User: How can an antibody grip a patch where greasy side chains on strands lie beside polar, partly charged loops? That is the problem posed by this arthropod protein of the lipocalin / cytosolic fatty-acid binding family.

Target: MGNAATPTVEITLEGDTYAMKTITAFKTTEIKFKLGEEFEETTADGRVVKSTVTLDGNKMTHSQVGDKEKKEKDSVLLREFTDTEMLMECKVDDIVSKRVYKRQD

Starting antibody Fv: VH: EVKLQESGGGLVQPGGSLKLSCATSGFDINKYELYWVRQTPEKRLEWVAYIGVLGFLRYYPDTVKGRFTISRDNAKNTLYLQMSRLKSEDTAMYYCARAGPGRQMAYWGQGTTVTVSS VL: DIVLTQSPSSLSASLGDTITITCHASQNVKNFLSWYQQKPGNIPKLLIYKASNLHTGVPSRFSGSGSGTGFTLTISSLQPEDIATYYCQQNLSFPWTFGGGTKLEIK

Predicted starting complex, target first:
Amino acid sequence: MGNAATPTVEITLEGDTYAMKTITAFKTTEIKFKLGEEFEETTADGRVVKSTVTLDGNKMTHSQVGDKEKKEKDSVLLREFTDTEMLMECKVDDIVSKRVYKRQD
Amino acid sequence: EVKLQESGGGLVQPGGSLKLSCATSGFDINKYELYWVRQTPEKRLEWVAYIGVLGFLRYYPDTVKGRFTISRDNAKNTLYLQMSRLKSEDTAMYYCARAGPGRQMAYWGQGTTVTVSS
Amino acid sequence: DIVLTQSPSSLSASLGDTITITCHASQNVKNFLSWYQQKPGNIPKLLIYKASNLHTGVPSRFSGSGSGTGFTLTISSLQPEDIATYYCQQNLSFPWTFGGGTKLEIK
């Protein structure tokens, strides 16, 4: 989850594979996934999690399941897309953060 | 039953504009990828526009990029293709289509003819 | 752009024959290859997706095979209603592209 400066998020599609690239002034990260298929990723806070991304209409659910043996927490990123913006909500336990992205043409 | 029906085709001069509509029924338009495909008088098939379930994902081939815009109105169950700066090579039968399981053109409309001629 | 080359461009066959149509991709498209049938005067219809999966309602005498750059559509026990033009299409990479078509005639 970003701070006061909004990162750029780019989403592309090839075959059945989405690529989601997050671009900040200092770092570019990328995840690649197929909908409904579990994959491994390292979160911004350093957890190695098992993730799944699904779609329901214009809503994307990005679940991140932490390593229970290391007592690492789960997180869920909910993204709702319109033609002009994306609302993102990140939940870790009872802590919720929200961010609005504007579509760049 | 999945149905798609195009309208809005016609005769237009080079440089002109035209907006095609694709009325849909039998599915939730916001849950599927949608496409425009055209068939030239020489019977060649050409994909011309893609709109994803995530509505910001839109793709075009270079031949129409910057001139054509795909969009949809979920409340009206309608897909659109806005065409501008039309050229004679844009003359074709235009079809709308809906994705199937392999993200291919599984369901097609009946087509609408666009003729670009002086 | 990925170019799809169909062969032959046309063929003539007898009822009951088995025929094959090939589609060669200029780049690896994995199994992201579909086949469409367009009967004279009609709209295109999906036959095969993901190289080898029959679309709902397609007779089992149609089959698809191949991966990577080489693909084949096979029609067995040719019927009069199989008179059509057949197109392959790749949907791995944008821009999505079609082959030039294969026109099938029945003697």

Advisor: It needs to cover the hydrophobic surface while offering partners to the polar groups it takes out of water. The structures and binding effects here are computed, and only experiments could confirm them. Residues are numbered sequentially along each chain, without an antibody numbering scheme.

User: What does heavy-chain G55S with light-chain N91H do?

Advisor: This mutant is predicted to bind more tightly and becomes the parent sequence. In CDR-H2, Gly55 has no steady contact, whereas Ser55 makes a backbone hydrogen bond with target Asn58. Light-chain position 91 only grazes target Gly15 either way. The new bond is a plausible cause, though the mutations are not separated.

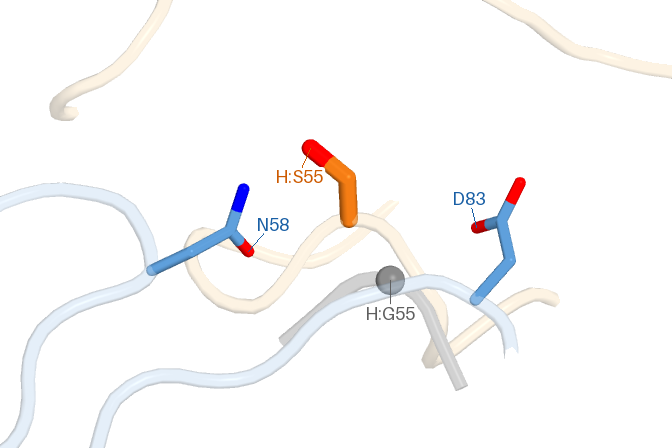
Heavy-chain G55S near target Asn58 and Asp83, with the old side chain gray, the new one orange and target residues blue. In every panel, a dashed line is a polar contact in that particular model; some don't hold up in repeat predictions, and the text doesn't count them.

User: And heavy-chain L57M, in the same loop?

Advisor: Predicted binding is tighter, so Met57 is carried forward. Leucine packs against target Ile11 and Tyr18; methionine keeps both and adds Thr12, although heavy-chain Tyr59 loses its hydrogen bond to the target Leu13 backbone. A longer, unbranched side chain probably fits this strand surface better.

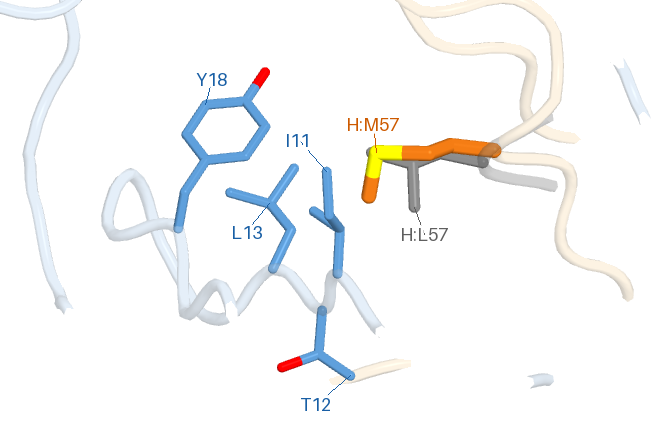
Heavy-chain L57M beside target Ile11, Thr12, Leu13 and Tyr18.

User: What about heavy-chain A99G with light-chain L92Q?

Advisor: Predicted binding is about the same, and the parent sequence stays. Heavy-chain position 99, in CDR-H3, has no steady contact with either residue. In CDR-L3, Gln92 gives up leucine's packing on target Glu14 but keeps the backbone-to-backbone hydrogen bond with Gly15.

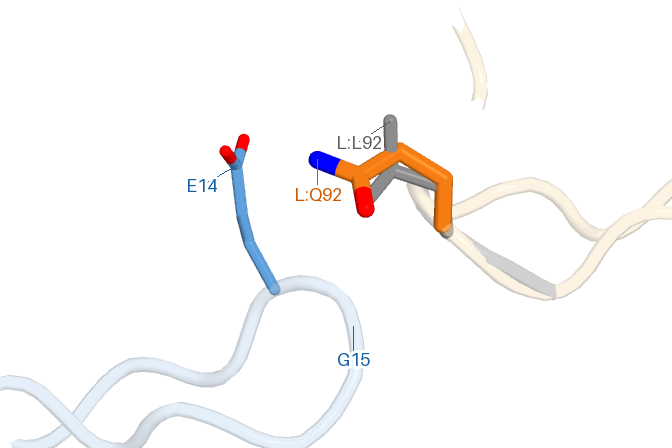
Light-chain L92Q beside target Glu14 and Gly15.

User: Suppose heavy-chain E33D joins light-chain L92Q/F94L?

Advisor: That mutant is predicted to bind more weakly. Heavy-chain Glu33, in CDR-H1, and light-chain Phe94 both brush target Leu13, and their smaller replacements fall out of contact. Gln92 again lets go of target Glu14, and light-chain Ser93 loses its hydrogen bond to it. Several small losses may add up.

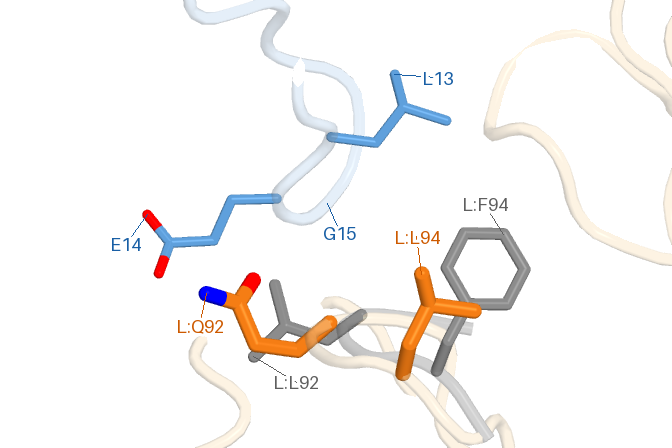
Light-chain L92Q/F94L near target Leu13, Glu14 and Gly15.

User: How does heavy-chain L54I with light-chain F32L fare?

Advisor: Weaker binding is predicted. In CDR-H2, Ile54 keeps leucine's packing on target Leu55 and Phe81 but trades Asn58 for Ile11. In CDR-L1, Phe32 covers target Gly15 and Asp16, while leucine reaches only Gly15. Either the shifted branching or the missing ring could be responsible.

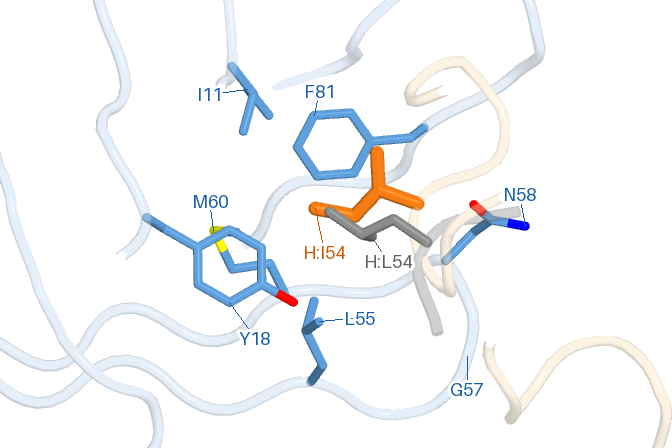
Heavy-chain L54I among target Ile11, Leu55, Asn58 and Phe81.

User: What happens with heavy-chain S55G/M57L and light-chain L92N?

Advisor: The mutant is predicted to bind far more weakly. Restoring the two starting CDR-H2 residues removes the hydrogen bond to target Asn58 and the packing on Thr12. Light-chain Asn92 holds target Gly15 but not Glu14, and light-chain Lys50 loses its salt bridge with target Asp16.

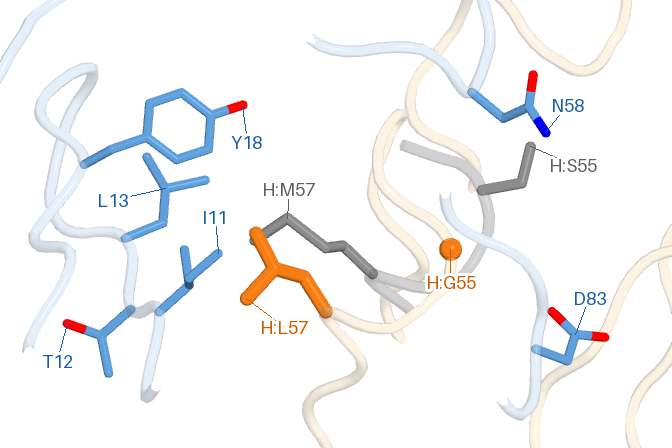
Heavy-chain S55G/M57L near target Ile11, Thr12, Tyr18 and Asn58.

User: And heavy-chain N30S/S55G/M57L?

Advisor: Here too, predicted binding is far weaker. Position 30, in CDR-H1, just grazes target Gly57 before and after. Gly55 loses the bond to target Asn58, and Leu57 packs on Ile11 and Leu13, leaving Thr12 and Tyr18. Both mutants also bring heavy-chain Arg58 near the like-charged target Arg103. Their shared reversions are the likeliest cause.

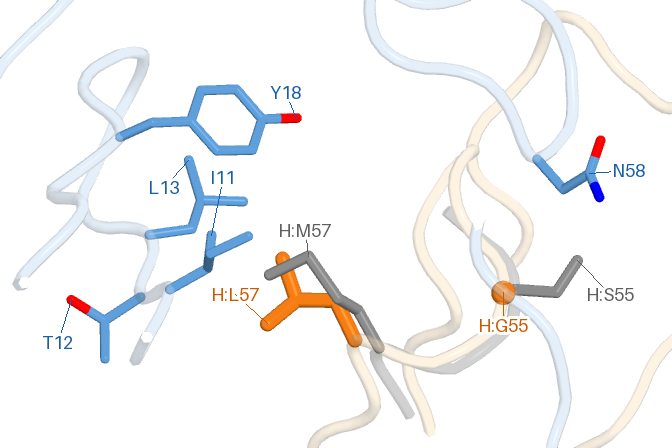
Heavy-chain S55G/M57L with target Ile11, Leu13, Tyr18 and Asn58.

User: What does heavy-chain F56L/M57I do?

Advisor: It is predicted to bind more weakly. Phe56, in CDR-H2, spans target Ile11, Phe81 and Arg103, but leucine retains only Phe81. Ile57 keeps target Ile11 and Tyr18 and misses Thr12. Both replacements are hydrophobic, which suggests that reach and shape matter as well.

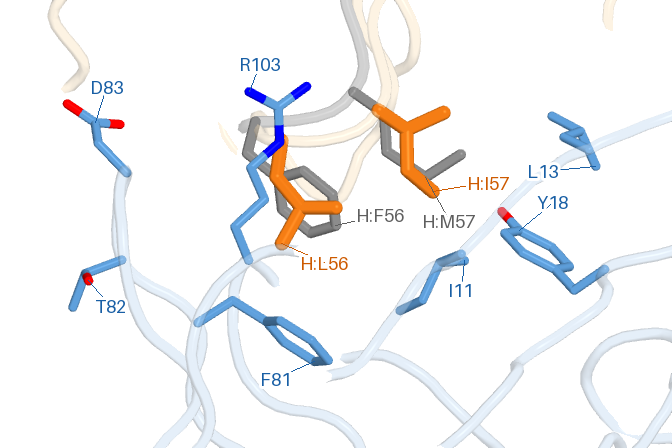
Heavy-chain F56L/M57I near target Ile11, Tyr18, Phe81 and Arg103.

User: How about heavy-chain M57A/R58K?

Advisor: Far weaker binding is predicted, with no reliable placement of the antibody, so the new contacts are unknown. In the parent sequence, Met57 covers target Ile11, Thr12 and Tyr18, and Arg58 forms a salt bridge with target Asp83. Alanine is presumably too small to fill that space, and lysine keeps the charge but offers fewer hydrogen bonds.

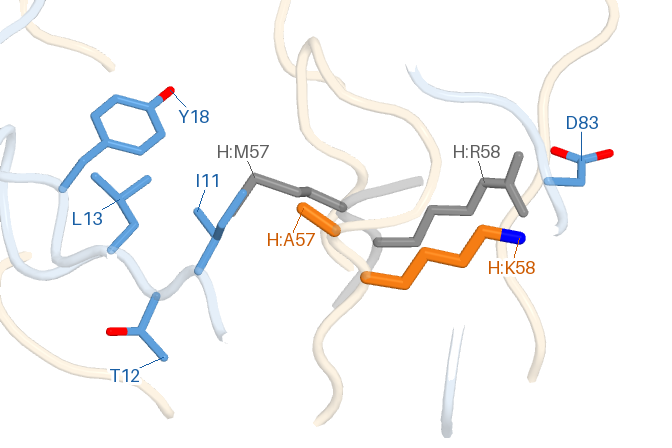
Heavy-chain M57A/R58K with target Ile11, Thr12, Tyr18 and Asp83.

User: What of heavy-chain F56M with light-chain F32I?

Advisor: This pair is predicted to bind far more weakly. Heavy-chain Met56 keeps target Phe81 and Arg103 but loses Ile11. Light-chain Ile32 has no steady hold on target Gly15 or Asp16, and the salt bridge from light-chain Lys50 to Asp16 disappears. Flat rings seem to suit both spots, though the blame cannot be divided.

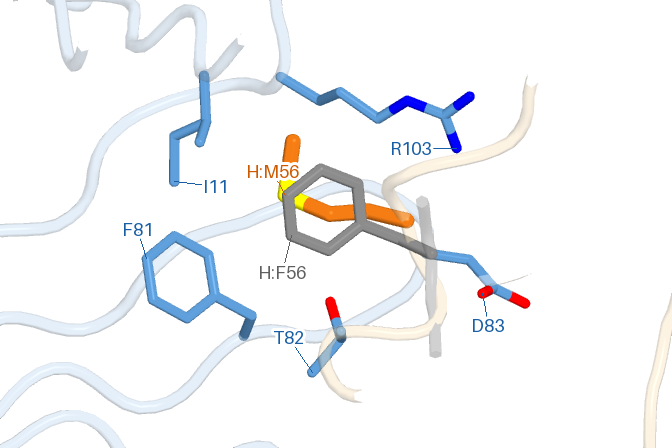
Heavy-chain F56M beside target Ile11, Phe81 and Arg103.

User: And heavy-chain F56W/M57Y with light-chain L92T?

Advisor: Predicted binding is far weaker, and the modelled complex is too uncertain to read contacts from. Two bulkier rings may crowd the surface around target Ile11 that Phe56 and Met57 share. Light-chain Thr92 replaces a leucine lying against target Glu14 and could also contribute.

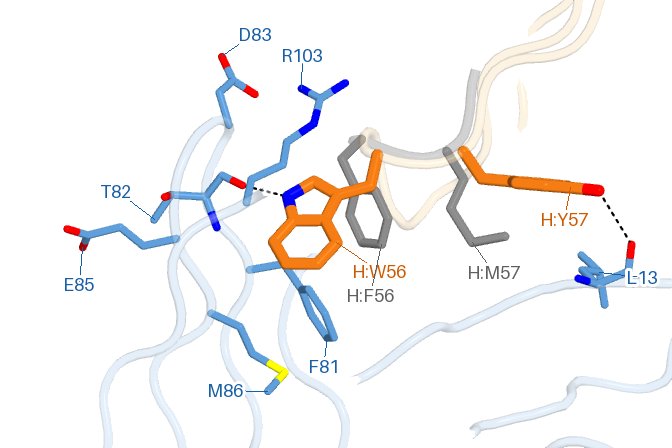
Heavy-chain F56W/M57Y near target Leu13, Phe81 and Arg103.

User: What does light-chain L92Q do alone?

Advisor: It leaves predicted binding essentially unchanged and is not adopted. Packing on target Glu14 goes, while the backbone bond to Gly15 stays. Leucine's packing therefore appears dispensable, at least when glutamine replaces it.

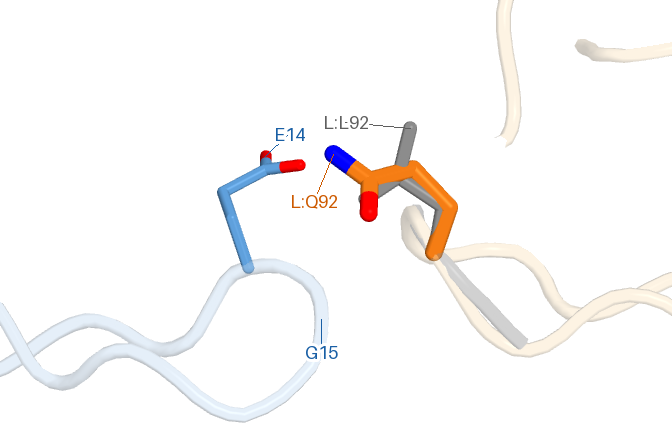
Light-chain L92Q with target Glu14 and Gly15.

User: What if heavy-chain Y59F/M105P accompanies light-chain L92Q?

Advisor: The mutant is predicted to bind more tightly, and all three mutations enter the parent sequence. Heavy-chain position 59, in CDR-H2, skims target Ile11 and Thr12 with or without its hydroxyl, and position 105, in CDR-H3, has no steady contact. Gln92 behaves as before. Heavy-chain Phe56 gains packing on target Val9 and Thr84, although heavy-chain Arg58 nears target Arg103. Since L92Q alone is neutral, the heavy-chain mutations may help indirectly by adjusting the loops; the local contacts do not explain the gain.

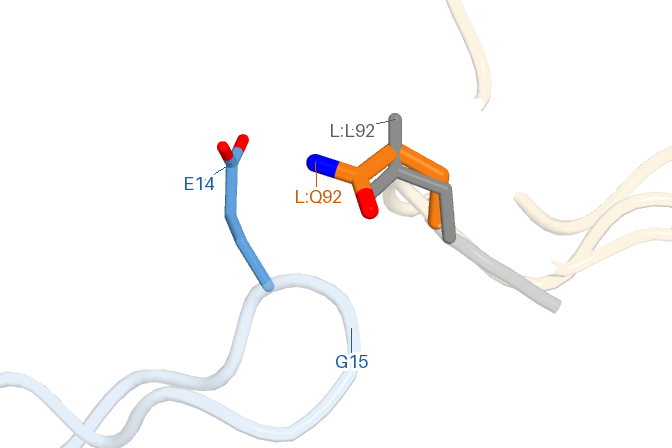
Light-chain L92Q next to target Glu14 and Gly15.

User: How does heavy-chain N30S/E33D/P101N compare?

Advisor: No clear change in binding is predicted, so the parent sequence stands. Ser30 and Asp33 give up faint contacts with target Gly57, Leu13 and Tyr18, and position 101, in CDR-H3, has no steady contact either way. Salt bridges to target Asp16 and Asp83 vanish, perhaps offset by heavy-chain Phe56 making a backbone hydrogen bond with target Arg103, and heavy-chain Arg103 packing on target Tyr18.

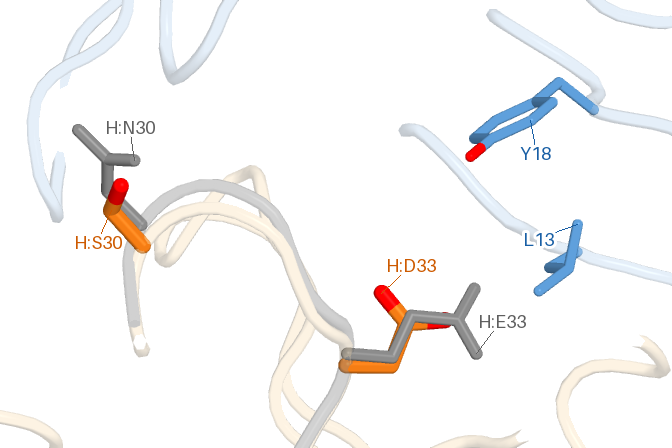
Heavy-chain N30S/E33D near target Leu13 and Tyr18.

User: And heavy-chain E33D with light-chain F94L?

Advisor: Predicted binding stays level, and neither is kept. Asp33 loses its slight contacts, while Leu94 still brushes target Leu13 and now Thr12. Heavy-chain Met57 and light-chain Trp96 gain packing on Leu13, but the hydrogen bond to target Asn58 and one salt bridge to Asp16 are lost. These mutations accompanied weaker predicted binding earlier, so their effect seems to depend on the background.

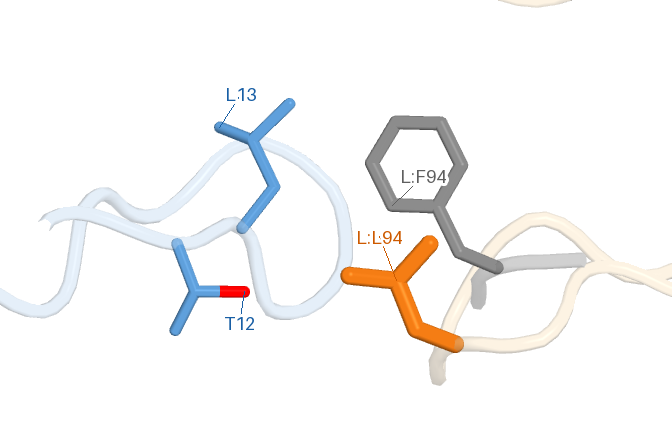
Light-chain F94L beside target Thr12 and Leu13.

User: What about heavy-chain F56Y with light-chain F32M?

Advisor: This mutant is predicted to bind more weakly and is set aside. Heavy-chain Tyr56 hydrogen-bonds to the target Val9 backbone and keeps Ile11, Phe81 and Arg103, but loses packing on Val9, Thr84 and Glu85. Light-chain Met32 covers target Gly15 without Asp16. The new bond apparently does not repay the combined loss of packing.

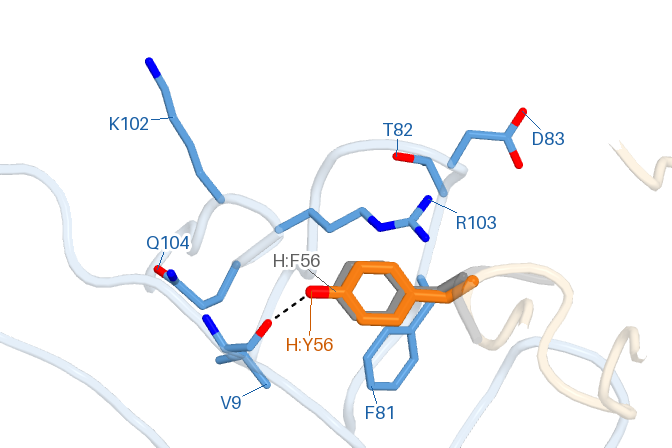
Heavy-chain F56Y near target Val9, Phe81 and Arg103.

User: Which design comes out best overall?

Advisor: The one with heavy-chain G55S/L57M/Y59F/M105P and light-chain N91H/L92Q. It is predicted to bind far more tightly than the starting antibody, with a confidently modelled interface.

Final sequence: VH: EVKLQESGGGLVQPGGSLKLSCATSGFDINKYELYWVRQTPEKRLEWVAYIGVLSFMRFYPDTVKGRFTISRDNAKNTLYLQMSRLKSEDTAMYYCARAGPGRQPAYWGQGTTVTVSS VL: DIVLTQSPSSLSASLGDTITITCHASQNVKNFLSWYQQKPGNIPKLLIYKASNLHTGVPSRFSGSGSGTGFTLTISSLQPEDIATYYCQQHQSFPWTFGGGTKLEIK

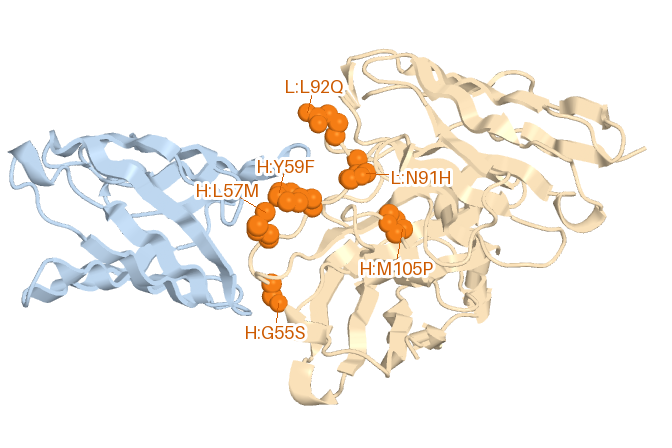
The whole final complex, with the target pale blue, the antibody pale orange and side chains that differ from the start as orange spheres.

User: So what does this target want from a binder?

Advisor: The predictions favor a hydrophobic CDR-H2 with polar support. On the heavy chain, that means Leu54 against target Leu55 and Phe81, Ser55 bonding with Asn58, Phe56 spread over Val9, Ile11, Phe81 and Arg103, and a flexible Met57 over Ile11 and Tyr18. Heavy-chain Arg58 pairs with target Asp83, and heavy-chain Arg103 and light-chain Lys50 pair with Asp16, although some of these salt bridges can be traded away. On the light chain, they favor the Phe32 ring over target Gly15 and Asp16, and a backbone bond from position 92 to Gly15, with leucine or glutamine there.

They disfavor branched, tiny or bulky residues at heavy-chain 57, reverting heavy-chain 55 and 57 together, and replacing heavy-chain Phe56 or light-chain Phe32. Apart from leucine versus methionine at 57, those warnings rest on combined mutations, so each position's share remains uncertain.